# A nanobody against ribonuclease VapC

The binder covers a patch of helices and adjoining loops on ribonuclease VapC from Actinomycetes, where small and nonpolar side chains lie among histidines and charged residues. Nothing here comes from an experiment: every structure and every effect on binding is a prediction.

Target sequence: MIVLDPSVALAALTGHTRARHAIVDRRLLAPAHIDVELTHALRGLTLGGHIGPTDAHRILDIWRSLAIDRLPLQPLLPRIWELRDNLTGYDAAFVAAAEAHGVPLVTADKKLAAATGPRCAIHLIPS

Starting nanobody: EVQLVESGGGLVQPGGSLRLSCAASGYTSSIFVTGWYRQAPGKGREFVAAIFFFGLTRYADSVKGRFTISRDNSKNTVYLQMNSLRAEDTAVYYCAAVKFGDYDSSYWGQGTQVTVSS

In silico complex, binder last:
Amino acid sequence: MIVLDPSVALAALTGHTRARHAIVDRRLLAPAHIDVELTHALRGLTLGGHIGPTDAHRILDIWRSLAIDRLPLQPLLPRIWELRDNLTGYDAAFVAAAEAHGVPLVTADKKLAAATGPRCAIHLIPS
Amino acid sequence: EVQLVESGGGLVQPGGSLRLSCAASGYTSSIFVTGWYRQAPGKGREFVAAIFFFGLTRYADSVKGRFTISRDNSKNTVYLQMNSLRAEDTAVYYCAAVKFGDYDSSYWGQGTQVTVSS
Repeated sequence: MIVLDPSVALAALTGHTRARHAIVDRRLLAPAHIDVELTHALRGLTLGGHIGPTDAHRILDIWRSLAIDRLPLQPLLPRIWELRDNLTGYDAAFVAAAEAHGVPLVTADKKLAAATGPRCAIHLIPS
Repeated sequence: EVQLVESGGGLVQPGGSLRLSCAASGYTSSIFVTGWYRQAPGKGREFVAAIFFFGLTRYADSVKGRFTISRDNSKNTVYLQMNSLRAEDTAVYYCAAVKFGDYDSSYWGQGTQVTVSS
């Protein structure tokens, strides 16, 4: 059982084989805001021309079909606030979720993987 | 932050080749995707090619089979090999990078001119 963040989700959905392998046959958890974070990232990549609109639609369809347990944010807020000096609230939510469930956070973002303050294991997906 | 510098543009005859370079400096490990874009006089900027941090490449239909994007991580440089150049490839070519966690903001180079003419 793992918590995934938007960076590993986006990497897997845009074709990163090791990211896909990291989430296959795993029970996936994420704080509920991941859906908006992923959609916003796809918007930015599409408007910037880095992916095509047809590919972005396909990625969203795949994402909607994935079995992911979405976690409510309200119980996580005290821990998100504690992490405010080290992480954005958006990133801290993924850390707080992983800590609360006693599971690793999986990310492709080196900055998040190197952050101080988290009390969970953080697994970085290599390029 | 990330800084990008393009080079390798110039004047070339139709059917010729050029290789563009995009040298990155700063916090280059934070780059999610790097792309090449071009803008001809009086036209909007258009996508040419992209390479993701994990190596996947994408191309505009107009350049598939003629252009190749690649990356040398030891030099923090992304290349655009342009073969079988045509007059309609004449443009200023820009590279741009997007960072992890900041996907709707891009870091842009200053551009390099490519001119294809007899």

Numbering is sequential along each chain and follows no antibody scheme. Edits always refer to the binder, whose three binding loops are CDR1, CDR2 and CDR3. Each variant is built on and compared with the reference, the best design so far.

## Nonpolar contacts of the three loops

What happens with F32L in CDR1, plus F100M and Y103I in CDR3? Predicted binding is greatly reduced. In the reference, binder F32 rests on target L10 and L45, binder F100 on target S7, A108 and D109, and binder Y103 on target L10 and A41. Removing three rings may leave gaps, but the variant cannot be placed reliably, so its contacts are unknown.

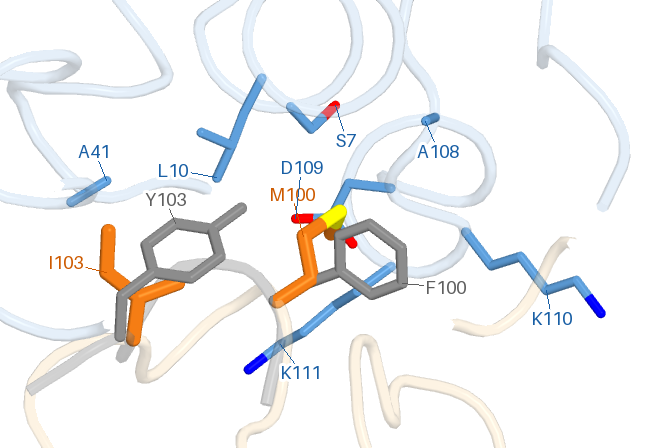
F100M and Y103I are overlaid on the earlier design's pose near target S7, L10, A41 and D109, with old side chains gray, new ones orange and target residues blue. The close-ups each come from a single predicted structure, whose polar contacts are dashed; the text follows the consensus of the predictions, so the two can differ.

How do V33G in CDR1 and F54T in CDR2 fare? The variant badly underperforms in silico, with no dependable binding geometry. Binder V33 normally touches target H50, while binder F54 covers target T14, G15 and H16. Both edits remove nonpolar surface, and either could be responsible.

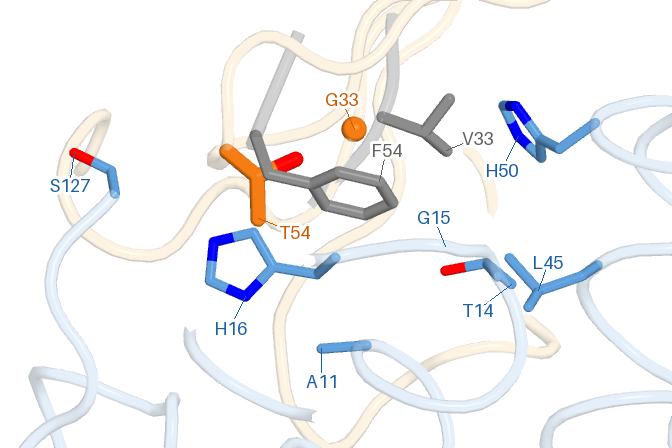
F54T and V33G are shown with target T14, G15, H16 and H50.

What about F54W, F100L and, in CDR3, D104E? The set is computed to be unfavorable. Binder W54 extends to target A11 and S127, and binder E104 keeps the hydrogen bond to target H40 while adding a salt bridge to target R43. However, binder L100 retains only target D109, and binder F52 leaves target T14. These losses may outweigh the gains.

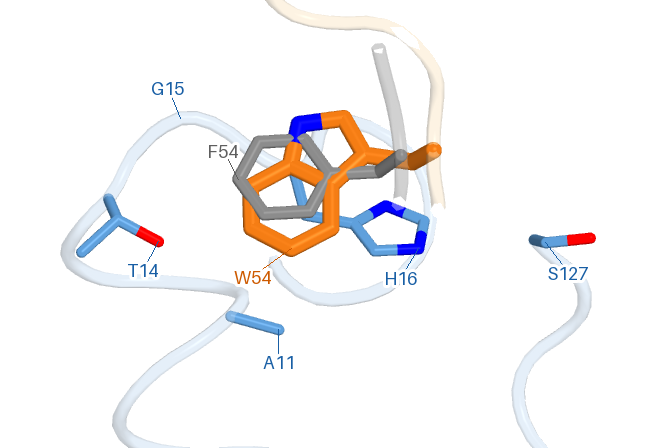
F54W is shown with target A11, T14, G15, H16 and S127.

What follows from S29R and F32L in CDR1, with V98N in CDR3? The variant is far less likely to bind, by the model, and its position is uncertain. Arginine brings positive charge where binder S29 grazes target K110, leucine shrinks the contact surface offered to target L10 and L45, and asparagine replaces a nonpolar neighbor of target H50. Any of these could contribute.

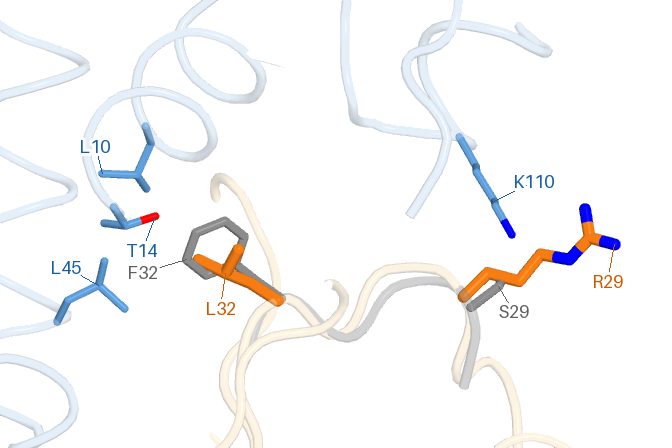
F32L and S29R are overlaid on the earlier design's pose beside target L10, L45 and K110.

## CDR1 and CDR3 along the helices

How does S29G paired with F100M perform? Predicted binding is improved, and this variant becomes the reference. Binder M100 keeps all of the phenylalanine's partners, so a ring appears unnecessary there. Binder G29 still only skims target K110, but neighboring S30 gains hydrogen bonds to the backbone of target A108 and K110, perhaps because glycine lets the loop adjust. Elsewhere, binder Y37 loses its hydrogen bond to target G48, and CDR2 gives up some contact.

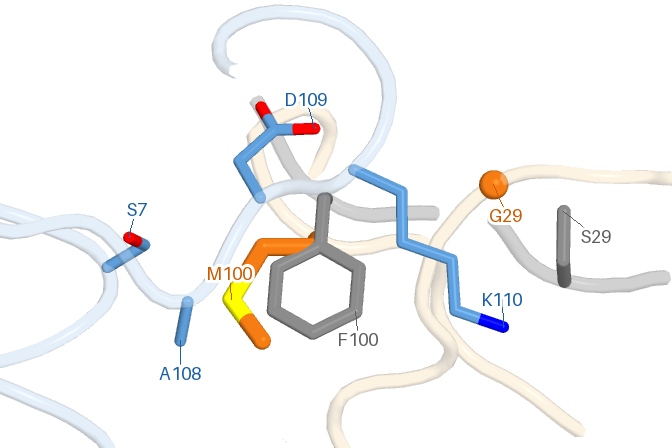
F100M and S29G are shown with target S7, A108, D109 and K110.

What do Y27E in CDR1, V98L and Y103W do? Together they outperform the reference in silico and are carried forward. Binder position 27, previously without a steady partner, forms a salt bridge with target K111. The broader ring of binder W103 keeps target L10 and A41 and trades L45 for P6 and S7, while binder L98 keeps target L45 but leaves H50. Binder G29 now makes a backbone hydrogen bond with target K110, binder S30 switches to target D109, and binder Y37 regains its bond to target G48. No single edit can be credited.

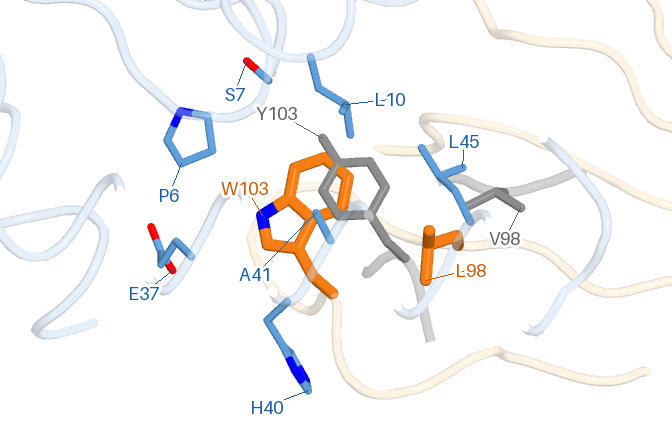
Y103W and V98L are shown with target P6, S7, L10, A41 and L45.

What is the effect of G29Y with W103L? It is computed to be strongly unfavorable, and no reliable complex emerges. Tyrosine may crowd the close backbone approach to target K110, and leucine is probably too small to span target P6, S7, L10 and A41 as tryptophan does.

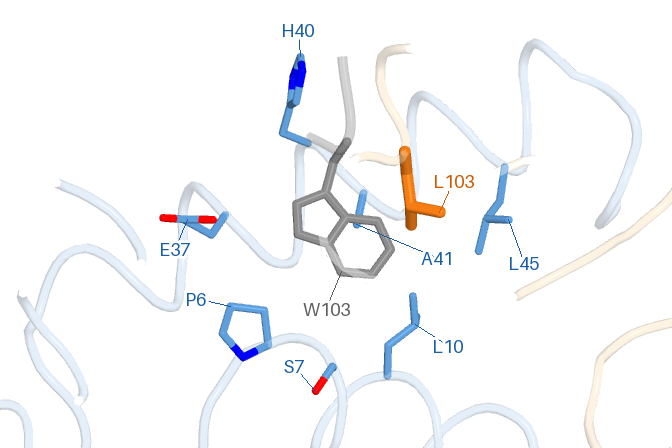
W103L is shown with target P6, S7, L10 and A41.

How about V33T with K99L in CDR3? This variant is more likely to bind, by the model, and takes over as the reference. Threonine is about the size of valine, and it keeps the contact with target H50 while adding a hydrogen bond. Binder L99 has no steady partner, but the edit removes a positive charge near target K111. Either change could help.

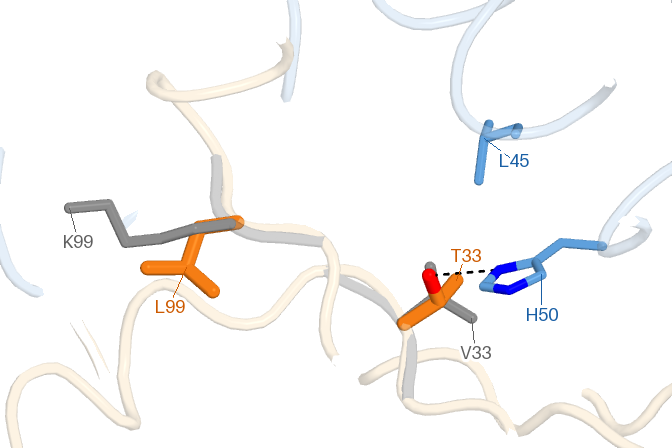
V33T and K99L are shown with target L45 and H50.

## CDR2 and the neighboring loops

What comes of S30R and G35A in CDR1, with F54H? Predicted binding is reduced. Binder R30 turns the hydrogen bond to target D109 into a salt bridge but sits near the like-charged target K111, and binder G29 loses its backbone bond. Binder A35 makes fuller contact with target H50 than glycine does. Binder H54 hydrogen-bonds to target T14 but no longer covers G15. The contacts do not single out a cause.

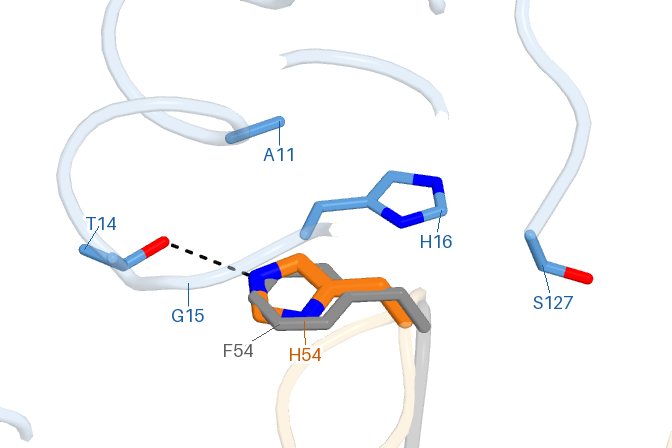
F54H is shown with target A11, T14, G15 and H16.

How do F32T, L98Y and the CDR2 edit F53Y compare? They underperform by a wide margin in silico, leaving the binding geometry unresolved. Threonine may be too small and polar to replace binder F32 against target L10, A11 and L45. Binder position 98 gains bulk beside target L45, and position 53 gains a hydroxyl where it meets target A11, H16, A108 and S127.

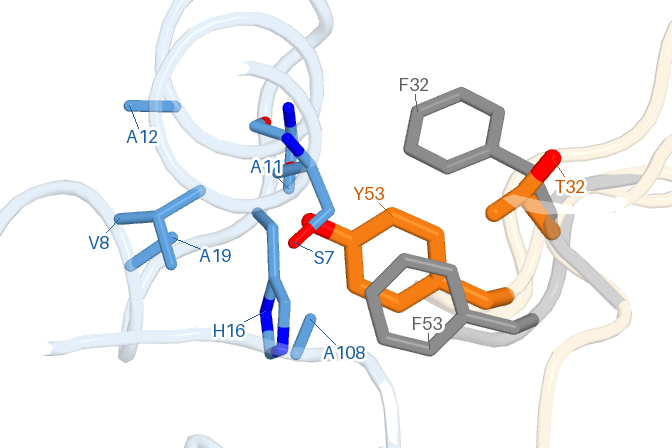
F32T and F53Y are overlaid on the earlier design's pose near target A11, H16 and A108.

What happens when F53Y is paired with W103H? Predicted binding is sharply reduced. Binder Y53 keeps the phenylalanine's partners and adds a hydrogen bond to the backbone of target I125. Binder H103 hydrogen-bonds to target E37 and H40 and touches Y90, but abandons P6, S7, L10 and A41. Binder M100 also leaves target A108 and D109. Lost nonpolar coverage is a plausible cause, though F53Y is not cleared.

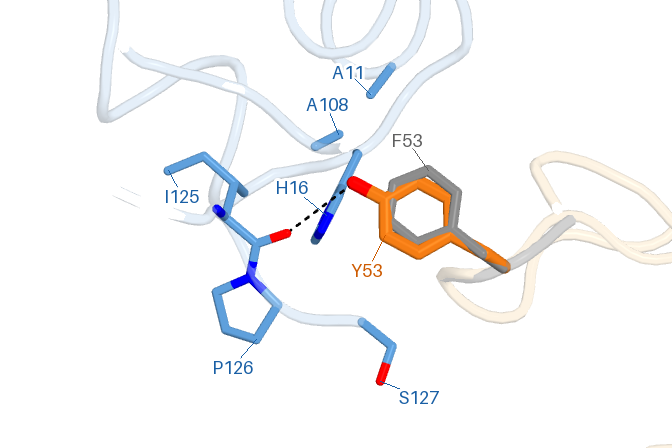
F53Y is shown with target A11, H16, A108, I125 and S127.

What about S30G with the CDR2 edits F52Y and F53I? The combination is computed to be highly unfavorable, with no trustworthy placement. Glycine lacks the hydroxyl that binder S30 offers target D109, tyrosine adds a polar group near target T14, and isoleucine may not bridge target A11, H16, A108 and S127 as binder F53 does.

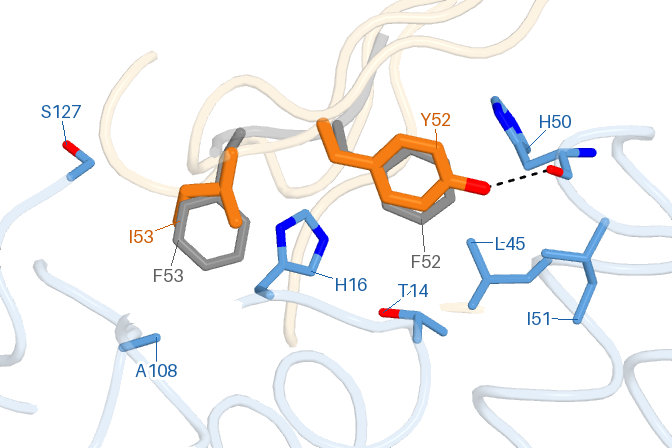
F53I and F52Y are shown with target T14, H16, A108 and S127.

## The edges of the patch

How does S30R fare alongside D104H? Predicted binding is essentially unchanged, and the reference stays. Binder R30 forms salt bridges with target D91 and D109, but again approaches target K111 while binder G29 loses its backbone bond. Binder H104 leans against target H40 without the aspartate's hydrogen bond. Gains and losses may cancel.

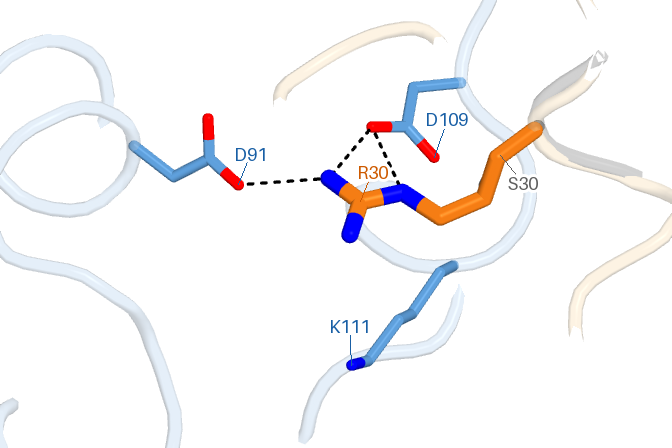
S30R is shown with target D91, D109 and K111.

What do G29I, S30D and F53D bring? The variant is much less likely to bind, by the model, and cannot be positioned with confidence. Isoleucine may restrict the loop beside target K110, binder D30 could repel target D109, and binder D53 puts a charge where a ring meets target A11 and A108.

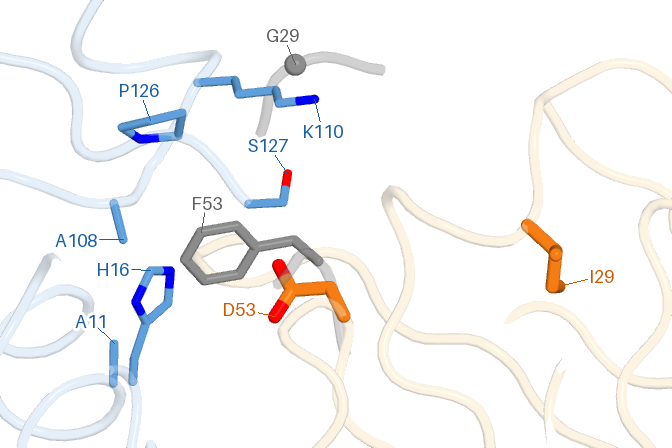
F53D and G29I are shown with target A11, H16, A108 and K110.

What results from F54Y, D104E and, in CDR3, S105I? The set is computed to be favorable and becomes the reference. Binder Y54 keeps the phenylalanine's contacts, reaches target S127, and hydrogen-bonds to both side chain and backbone of target T14. Binder I105 meets target G48, where serine has no steady partner. Binder E104 touches target H40 without a hydrogen bond, while binder D102 gains one to H40 through its backbone. The benefit may be shared.

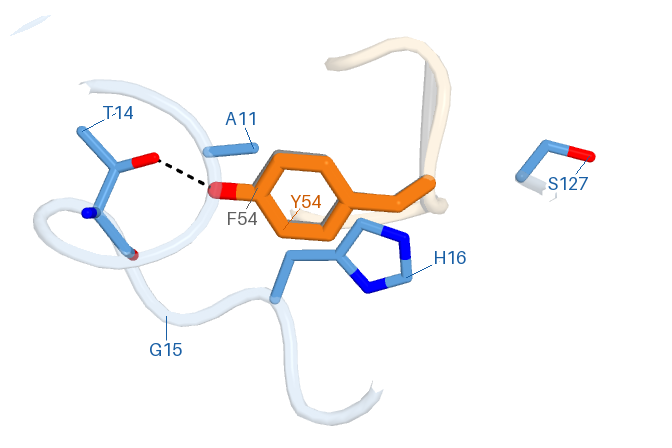
F54Y is shown with target A11, T14, G15, H16 and S127.

How does G29F with L98I perform? It underperforms in silico. Binder F29 lies against target K110 and K111 but forfeits the backbone hydrogen bond, and binder I98 keeps target L45 while exchanging G44 for H50. Binder E27 and I105 lose close contact with target K111 and G48, respectively, suggesting that the new shapes disturb their neighbors.

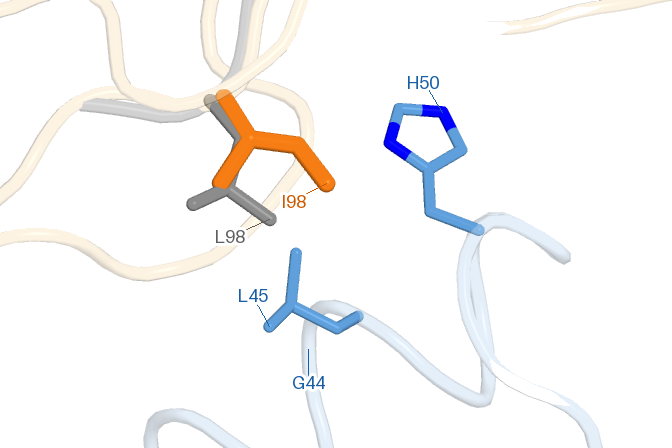
L98I is shown with target G44, L45 and H50.

## The whole interface

Which design is best overall? It carries Y27E, S29G, V33T, F54Y, V98L, K99L, F100M, Y103W, D104E and S105I. Its predicted binding is greatly improved over the start, and its interface is modelled with confidence.

Final nanobody: EVQLVESGGGLVQPGGSLRLSCAASGETGSIFTTGWYRQAPGKGREFVAAIFFYGLTRYADSVKGRFTISRDNSKNTVYLQMNSLRAEDTAVYYCAALLMGDWEISYWGQGTQVTVSS

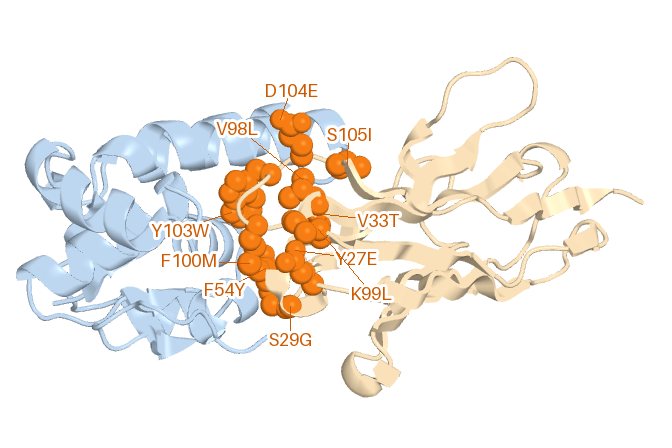
The final complex shows the target in pale blue, the binder in pale orange and side chains that differ from the start as orange spheres.

What does this target want from a binder? The predictions favor broad nonpolar coverage: binder F32 and W103 around target L10, binder F53 across target A11 and A108, binder L98 at target L45, and binder M100 at target S7 and A108. Around this core they favor hydrogen-bonding side chains, with binder T33 and the framework's Y37 at target H50, binder Y54 at target T14, and binder S30 at target D109. Near target K110 and K111, they favor glycine at binder position 29, an acid at 27 and an uncharged residue at 99.

Because edits come in groups, these preferences are inferences. The predictions argue against bulk at binder position 29, against smaller side chains at 32, 53 and 103, and against trading nonpolar coverage for extra hydrogen bonds.